# Mutating an antibody against a DUF433 protein

The target, a bacterial DUF433 domain-containing protein: MSISIVAEPAPLTVDADGVIRVGGTRVTLDTIVAAFLDGATAEEIAQQYPSLDLADIYAAISYYLRHRPEVEAYLQQRRRLAEEVRRENERRFAPHGVRARLLARRQRRG

The starting antibody Fv: VH: EVQLVESGGGLIQPGGSLRLSCVVSGFTVSKARISWIRQAPGKGLEWVSVIYLLDLIYYADSVKGRFTISRDSSQNTLYLQMNSLRAEDTAVYYCARYHLNTAAWGQGTLVTVSS VL: DIQMTQSPSPLSASVGDRVTITCQASQDIGDNLNWYQQKPGKAPKLLIHDATGLQAGVPSRFSGSGSGTDFTFTISSLQPEDIATYYCQQDDIFSSTFGGGTKVEIK

The site is mostly helical. VH meets the stretch around the target's Leu37 and Asp38, along with Glu44 and Arg68. VL also touches Leu37 and lies along the target helix from Leu75 to Arg86. Antibody residues are marked VH or VL and numbered sequentially along each chain; unmarked residues belong to the target.

All structures and binding effects here are computed, not measured, and may be mistaken. Each mutant is made from the running best and compared with it.

## The VH loops

What does VH L100Y do in CDR3?

Result: Predicted affinity is about the same, so the starting design stays. VH Leu100 packs on Glu44. The larger tyrosine also reaches Ala35, Ala40 and Gln48, and makes a backbone hydrogen bond with Asp38. However, VH Leu53 loses its backbone bond with Leu37 and its contact with Gly39, so gains and losses may cancel.

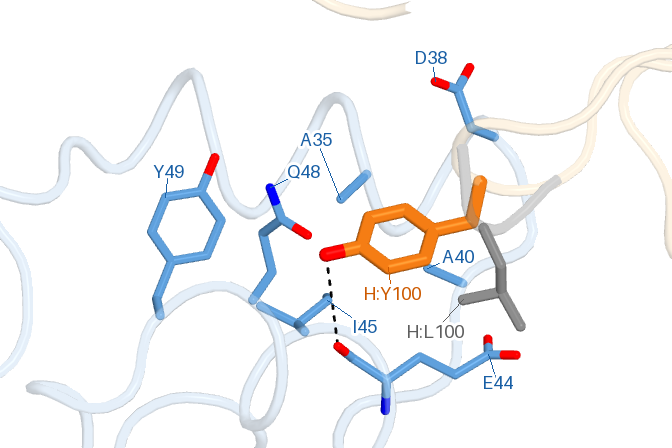
VH L100Y near Ala40, Glu44 and Gln48, with the old side chain gray, the new one orange and target residues blue. These views use one predicted model apiece and draw its polar contacts as dashes; the text goes by what most predictions agree on, which may be fewer bonds.

How does VH L53Q, in CDR2, fare?

Result: Predicted affinity is higher, and this mutant becomes the running best. The leucine packs on Phe36 and Gly39 and bonds backbone to backbone with Leu37. Glutamine keeps that bond, packs on Phe36 and Leu37, and adds a hydrogen bond to the Phe36 backbone. Its amide probably suits this spot because backbone carbonyls near a helix end often have room for a donor.

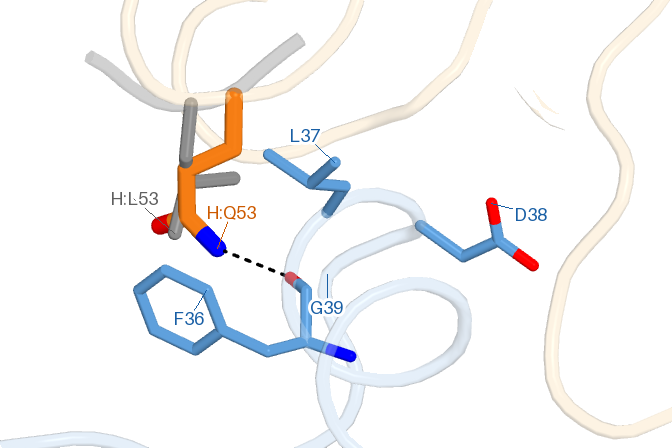
VH L53Q beside Phe36, Leu37 and Gly39.

What happens with VH L56Y + VH Y58L + VH N101F + VL S95W?

Result: The combination has lower predicted affinity and is dropped. VH Tyr56 gives up the leucine's packing on Leu37 and only grazes Arg68, Glu72 and Gln76, while VH Leu58 finds no stable partner. VH Phe101 gains packing on Gln48, and VL Trp95 replaces a hydrogen bond to Arg79 with packing. The antibody shifts, and VL Ile93 also leaves Leu37. Uncovering that hydrophobic residue may be the cost, but no single mutation can be blamed.

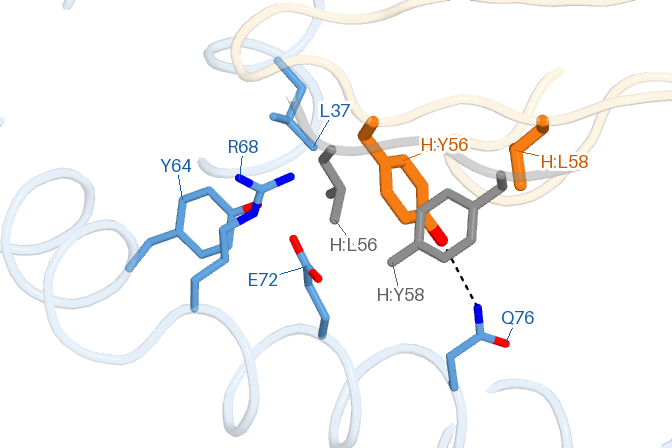
VH L56Y + VH Y58L with Leu37, Arg68, Glu72 and Gln76.

## Around the target's Leu37 and Asp38

What comes of exchanging aromatic rings with VH Y52W?

Result: Predicted affinity is lower, and the tyrosine stays. Tryptophan keeps the packing on Leu37 and adds Asp38, so the contacts do not explain the loss. Touching more of the target need not mean fitting it better.

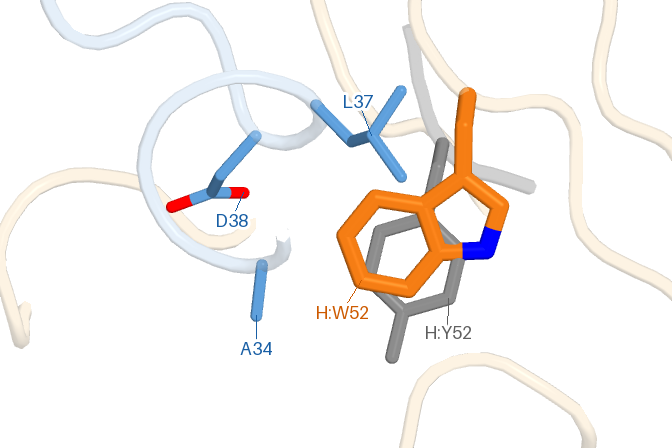
VH Y52W next to Ala34, Leu37 and Asp38.

And VH R33F, in CDR1?

Result: Predicted affinity is far lower, and the mutation is discarded. VH Arg33 packs on Asp38, forms a salt bridge with it and shares a backbone hydrogen bond. With phenylalanine, the antibody cannot be placed reliably on the target. An uncharged ring cannot pair with a carboxylate, which suggests that this charge pair anchors the complex.

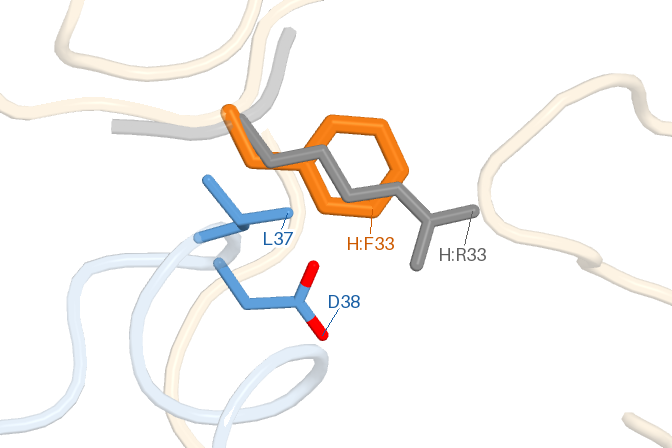
VH R33F with Leu37 and Asp38.

What is the effect of VH Q53D?

Result: This mutant has much lower predicted affinity, so glutamine remains. Aspartate loses the hydrogen bonds to Phe36 and Leu37 and just brushes them. Next door, VH Leu54 loses its packing on Phe36 and its backbone bond to Arg68. Aspartate is shorter than glutamine and cannot donate a side-chain hydrogen bond, and its negative charge is probably unwelcome near backbone carbonyls.

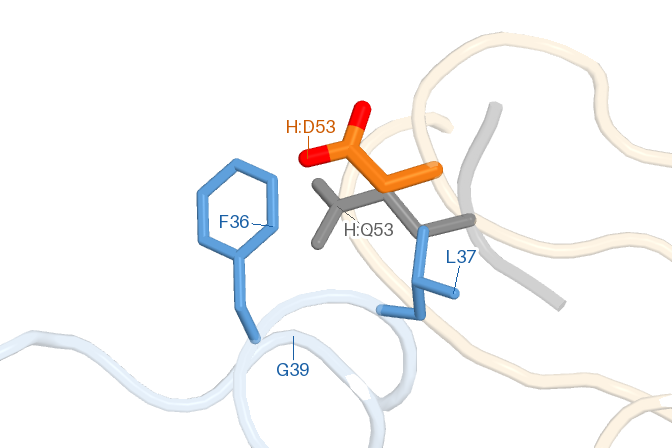
VH Q53D beside Phe36, Leu37 and Gly39.

Where does VH R33I + VH Y52W + VH Q53V + VL Q27Y land?

Result: Predicted affinity is far lower, and none of these mutations is kept. No trustworthy arrangement emerges, so the new contacts are unknown. The mutant removes the charge facing Asp38 and the amide facing Phe36, and repeats the unfavorable tryptophan. Any of these could contribute, and VL Tyr27 cannot be judged separately.

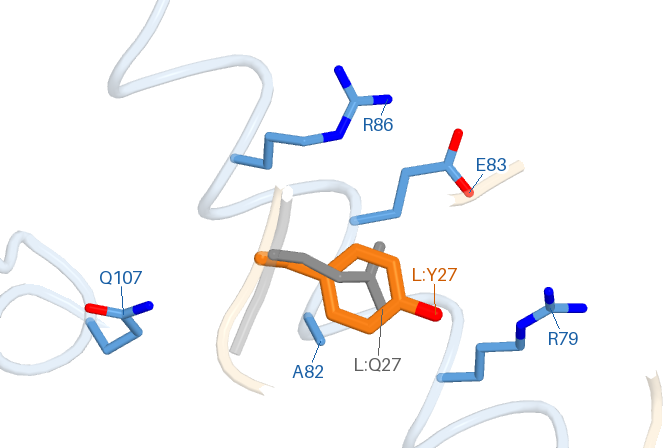
VL Q27Y, laid onto the earlier design's pose, with Ala82, Glu83 and Arg86.

Does the change of branching in VH L54I matter?

Result: Predicted affinity is essentially unchanged, and leucine is retained. Isoleucine keeps the packing on Phe36 and Arg68 and the backbone bond to Arg68, and also reaches Leu37, Tyr64 and Leu65. Elsewhere, VL Phe94 loses contact with Arg79. This largely hydrophobic patch appears to accept either aliphatic shape.

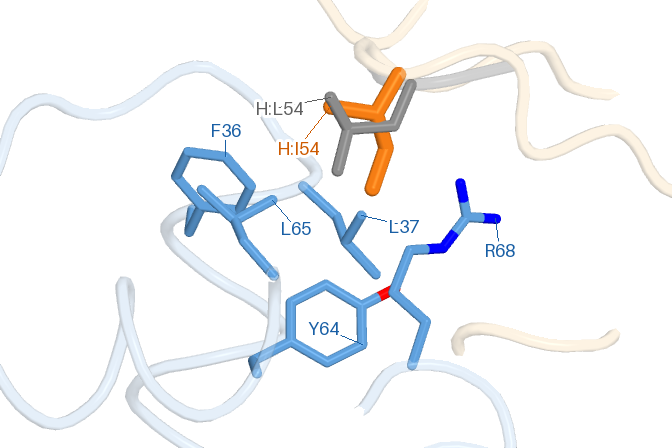
VH L54I among Phe36, Leu37, Tyr64, Leu65 and Arg68.

## Across both chains

How does VH L56M + VL D28Y + VL D31E + VL S95D compare?

Result: Predicted affinity is higher, and all four mutations enter the running best. VH Met56 preserves the packing on Leu37 and extends to Glu72. VL Asp28 has no stable contact, whereas the tyrosine packs on Ala82 and Arg86 and bonds to Glu83 through its backbone. VL Glu31, like the aspartate it replaces, has no lasting partner. VL Asp95 turns a hydrogen bond with Arg79 into a salt bridge, while VL Phe94 loses its packing there. The added coverage of the helix may help, but this mutant cannot apportion credit.

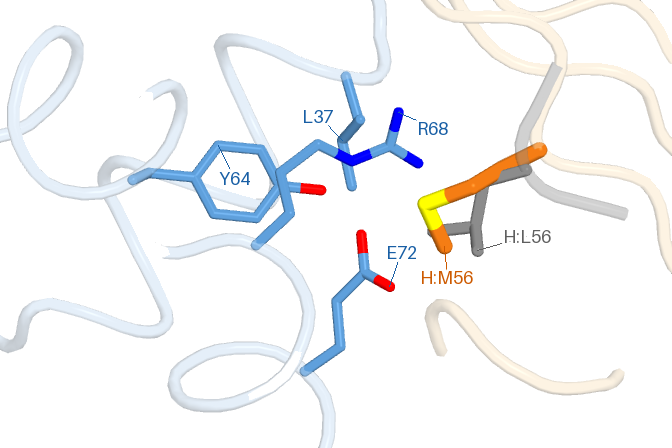
VH L56M with Leu37, Arg68 and Glu72.

What about VH R33Y + VH L54I + VL D92L + VL I93T?

Result: The set gives far lower predicted affinity and is rejected. The complex has no dependable model. VH Arg33 and VL Asp92, the salt-bridge partners of Asp38 and Arg79, are both gone, and polar threonine replaces VL Ile93, which packs on Ala34 and Leu37. Every mutant so far that lacks VH Arg33 behaves this way, so the other mutations may or may not add to the loss.

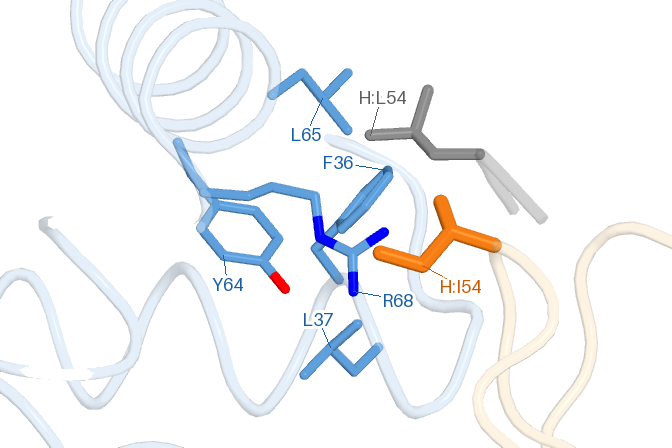
VH L54I, from the combined mutant, with Phe36, Leu65 and Arg68.

What follows from VH Q53G?

Result: Predicted affinity is much lower, and glutamine again stays. Glycine loses the packing and hydrogen bonds at Phe36 and Leu37, keeping only a faint touch on Leu37. VH Arg33 also loses its backbone bond with Asp38, and new contacts from VH His99 do not compensate. With leucine and aspartate also behind glutamine, this position seems to favor both reach and a neutral donor.

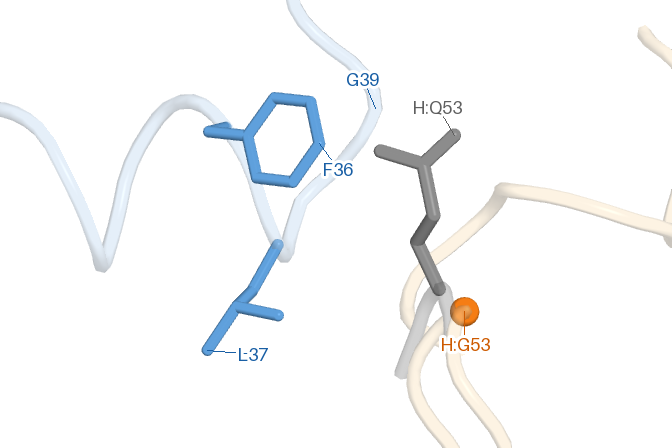
VH Q53G beside Phe36, Leu37 and Gly39.

## VL CDR3 and VH CDR2

How does the interface respond to VL F94M?

Result: Lower affinity is predicted, so phenylalanine is kept. Its ring packs on Leu75 and Gln76, while methionine merely skims Arg79. The neighboring VL Ile93 also loses Ala34. A flexible chain, although hydrophobic, seems not to replace a broad, rigid ring against this helix.

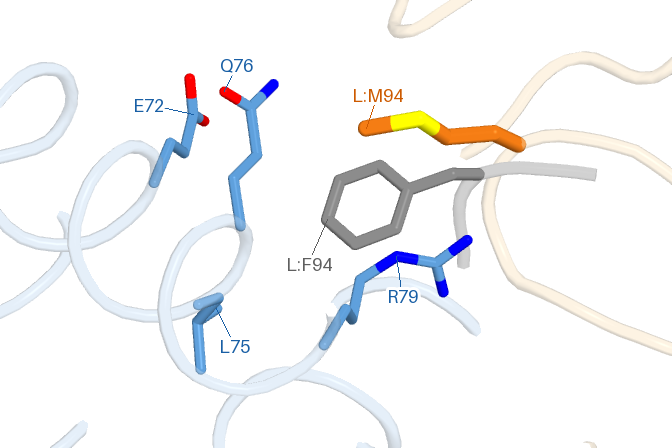
VL F94M facing Leu75, Gln76 and Arg79.

What does VH Y58N change?

Result: Predicted affinity holds about level, and the running best stands. Neither tyrosine nor asparagine contacts the target consistently, which probably explains the tolerance. A few contacts change elsewhere, including the return of VL Phe94 to Arg79, without a net effect.

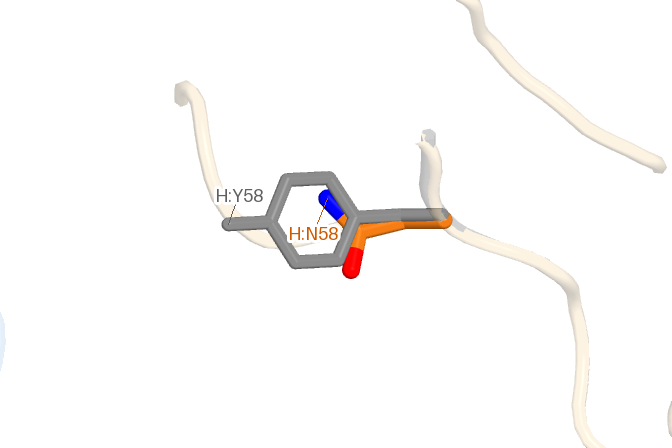
VH Y58N, with no target residue close enough to be drawn.

What happens when VL D95S restores the starting serine?

Result: Predicted affinity is higher, making this the new running best. The salt bridge to Arg79 disappears, and serine makes no regular contact. VL Phe94 packs on Arg79 again, but it also does so in the previous mutant without benefit, so the contacts leave the gain partly unexplained. With VL Asp92 already paired to Arg79, a second acid may cost more to desolvate than it returns. The earlier combination therefore probably owes its gain to its other mutations.

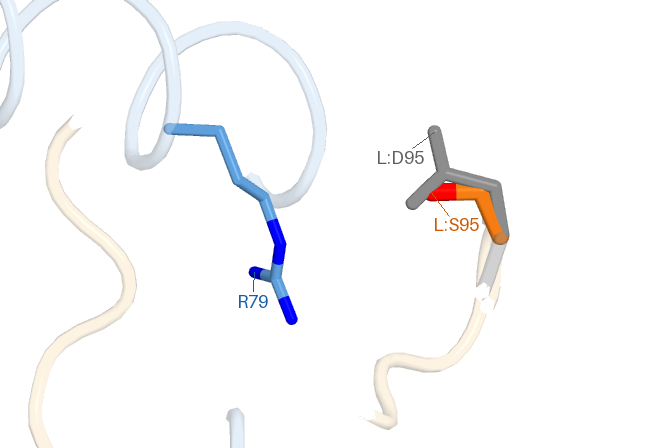
VL D95S beside Arg79.

How does VL F94A turn out?

Result: Predicted affinity is far lower, and the ring stays. Alanine gives up the packing on Leu75, Gln76 and Arg79, hardly reaching even the last. VL Ile93 loses Ala34 and Leu37, and VL Tyr28 loses its bond to Glu83. Together with the methionine mutant, this suggests that the ring both covers the helix and holds nearby VL residues in place.

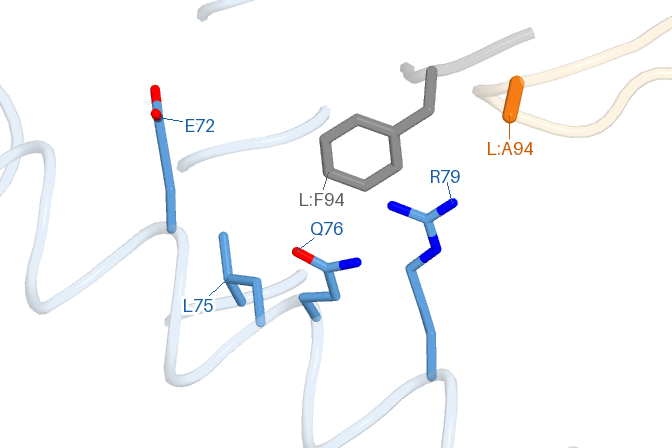
VL F94A facing Leu75, Gln76 and Arg79.

What does VH L54F bring?

Result: The mutant's predicted affinity is lower, so leucine remains. Phenylalanine packs on the same Phe36, Leu65 and Arg68, but the adjacent VH Gln53 loses its packing on Phe36 and Leu37 and its backbone bond with Leu37. Since isoleucine is tolerated, the larger ring probably displaces the loop.

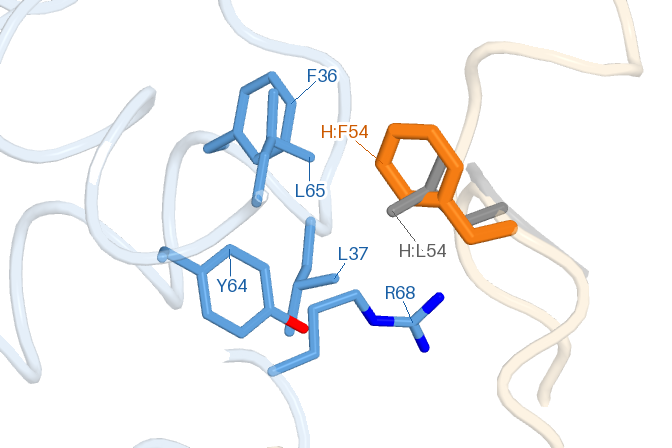
VH L54F among Phe36, Leu65 and Arg68.

## What the target asks of a binder

The best design overall carries VH L53Q + VH L56M + VL D28Y + VL D31E. Its interface is modelled with confidence, and its predicted affinity is much higher than that of the start.

Its sequence: VH: EVQLVESGGGLIQPGGSLRLSCVVSGFTVSKARISWIRQAPGKGLEWVSVIYQLDMIYYADSVKGRFTISRDSSQNTLYLQMNSLRAEDTAVYYCARYHLNTAAWGQGTLVTVSS VL: DIQMTQSPSPLSASVGDRVTITCQASQYIGENLNWYQQKPGKAPKLLIHDATGLQAGVPSRFSGSGSGTDFTFTISSLQPEDIATYYCQQDDIFSSTFGGGTKVEIK

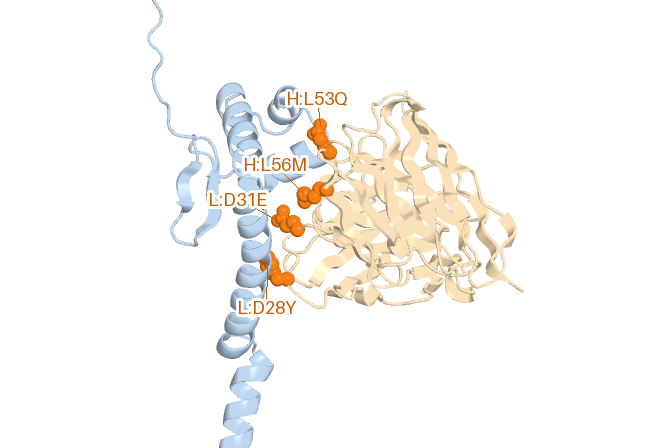
The final complex, with the target pale blue, the antibody pale orange and the side chains that differ from the start as orange spheres.

On VH, the predictions favor a positive charge opposite Asp38, supplied by VH Arg33, and a long, neutral hydrogen-bond donor at the Phe36 backbone, supplied by VH Gln53. They favor leucine or isoleucine at VH 54, against Phe36, Leu65 and Arg68. Leu37 is covered by VH Tyr52, VH Met56 and VL Ile93. VH 58 and VH 100 each tolerate the single substitution tried.

On VL, they favor the aromatic ring of VL Phe94 across Leu75, Gln76 and Arg79, with VL Asp92 as the arginine's acidic partner and serine at VL 95. VL Tyr28 extends the interface to Ala82, Glu83 and Arg86, although neither it nor VH Met56, VL Glu31, VL Asp92 or VL Ile93 is tested alone.

The predictions argue against an uncharged residue at VH 33, aspartate or glycine at VH 53, extra bulk at VH 52 or VH 54, losing the ring at VL 94, and a second acid beside Arg79.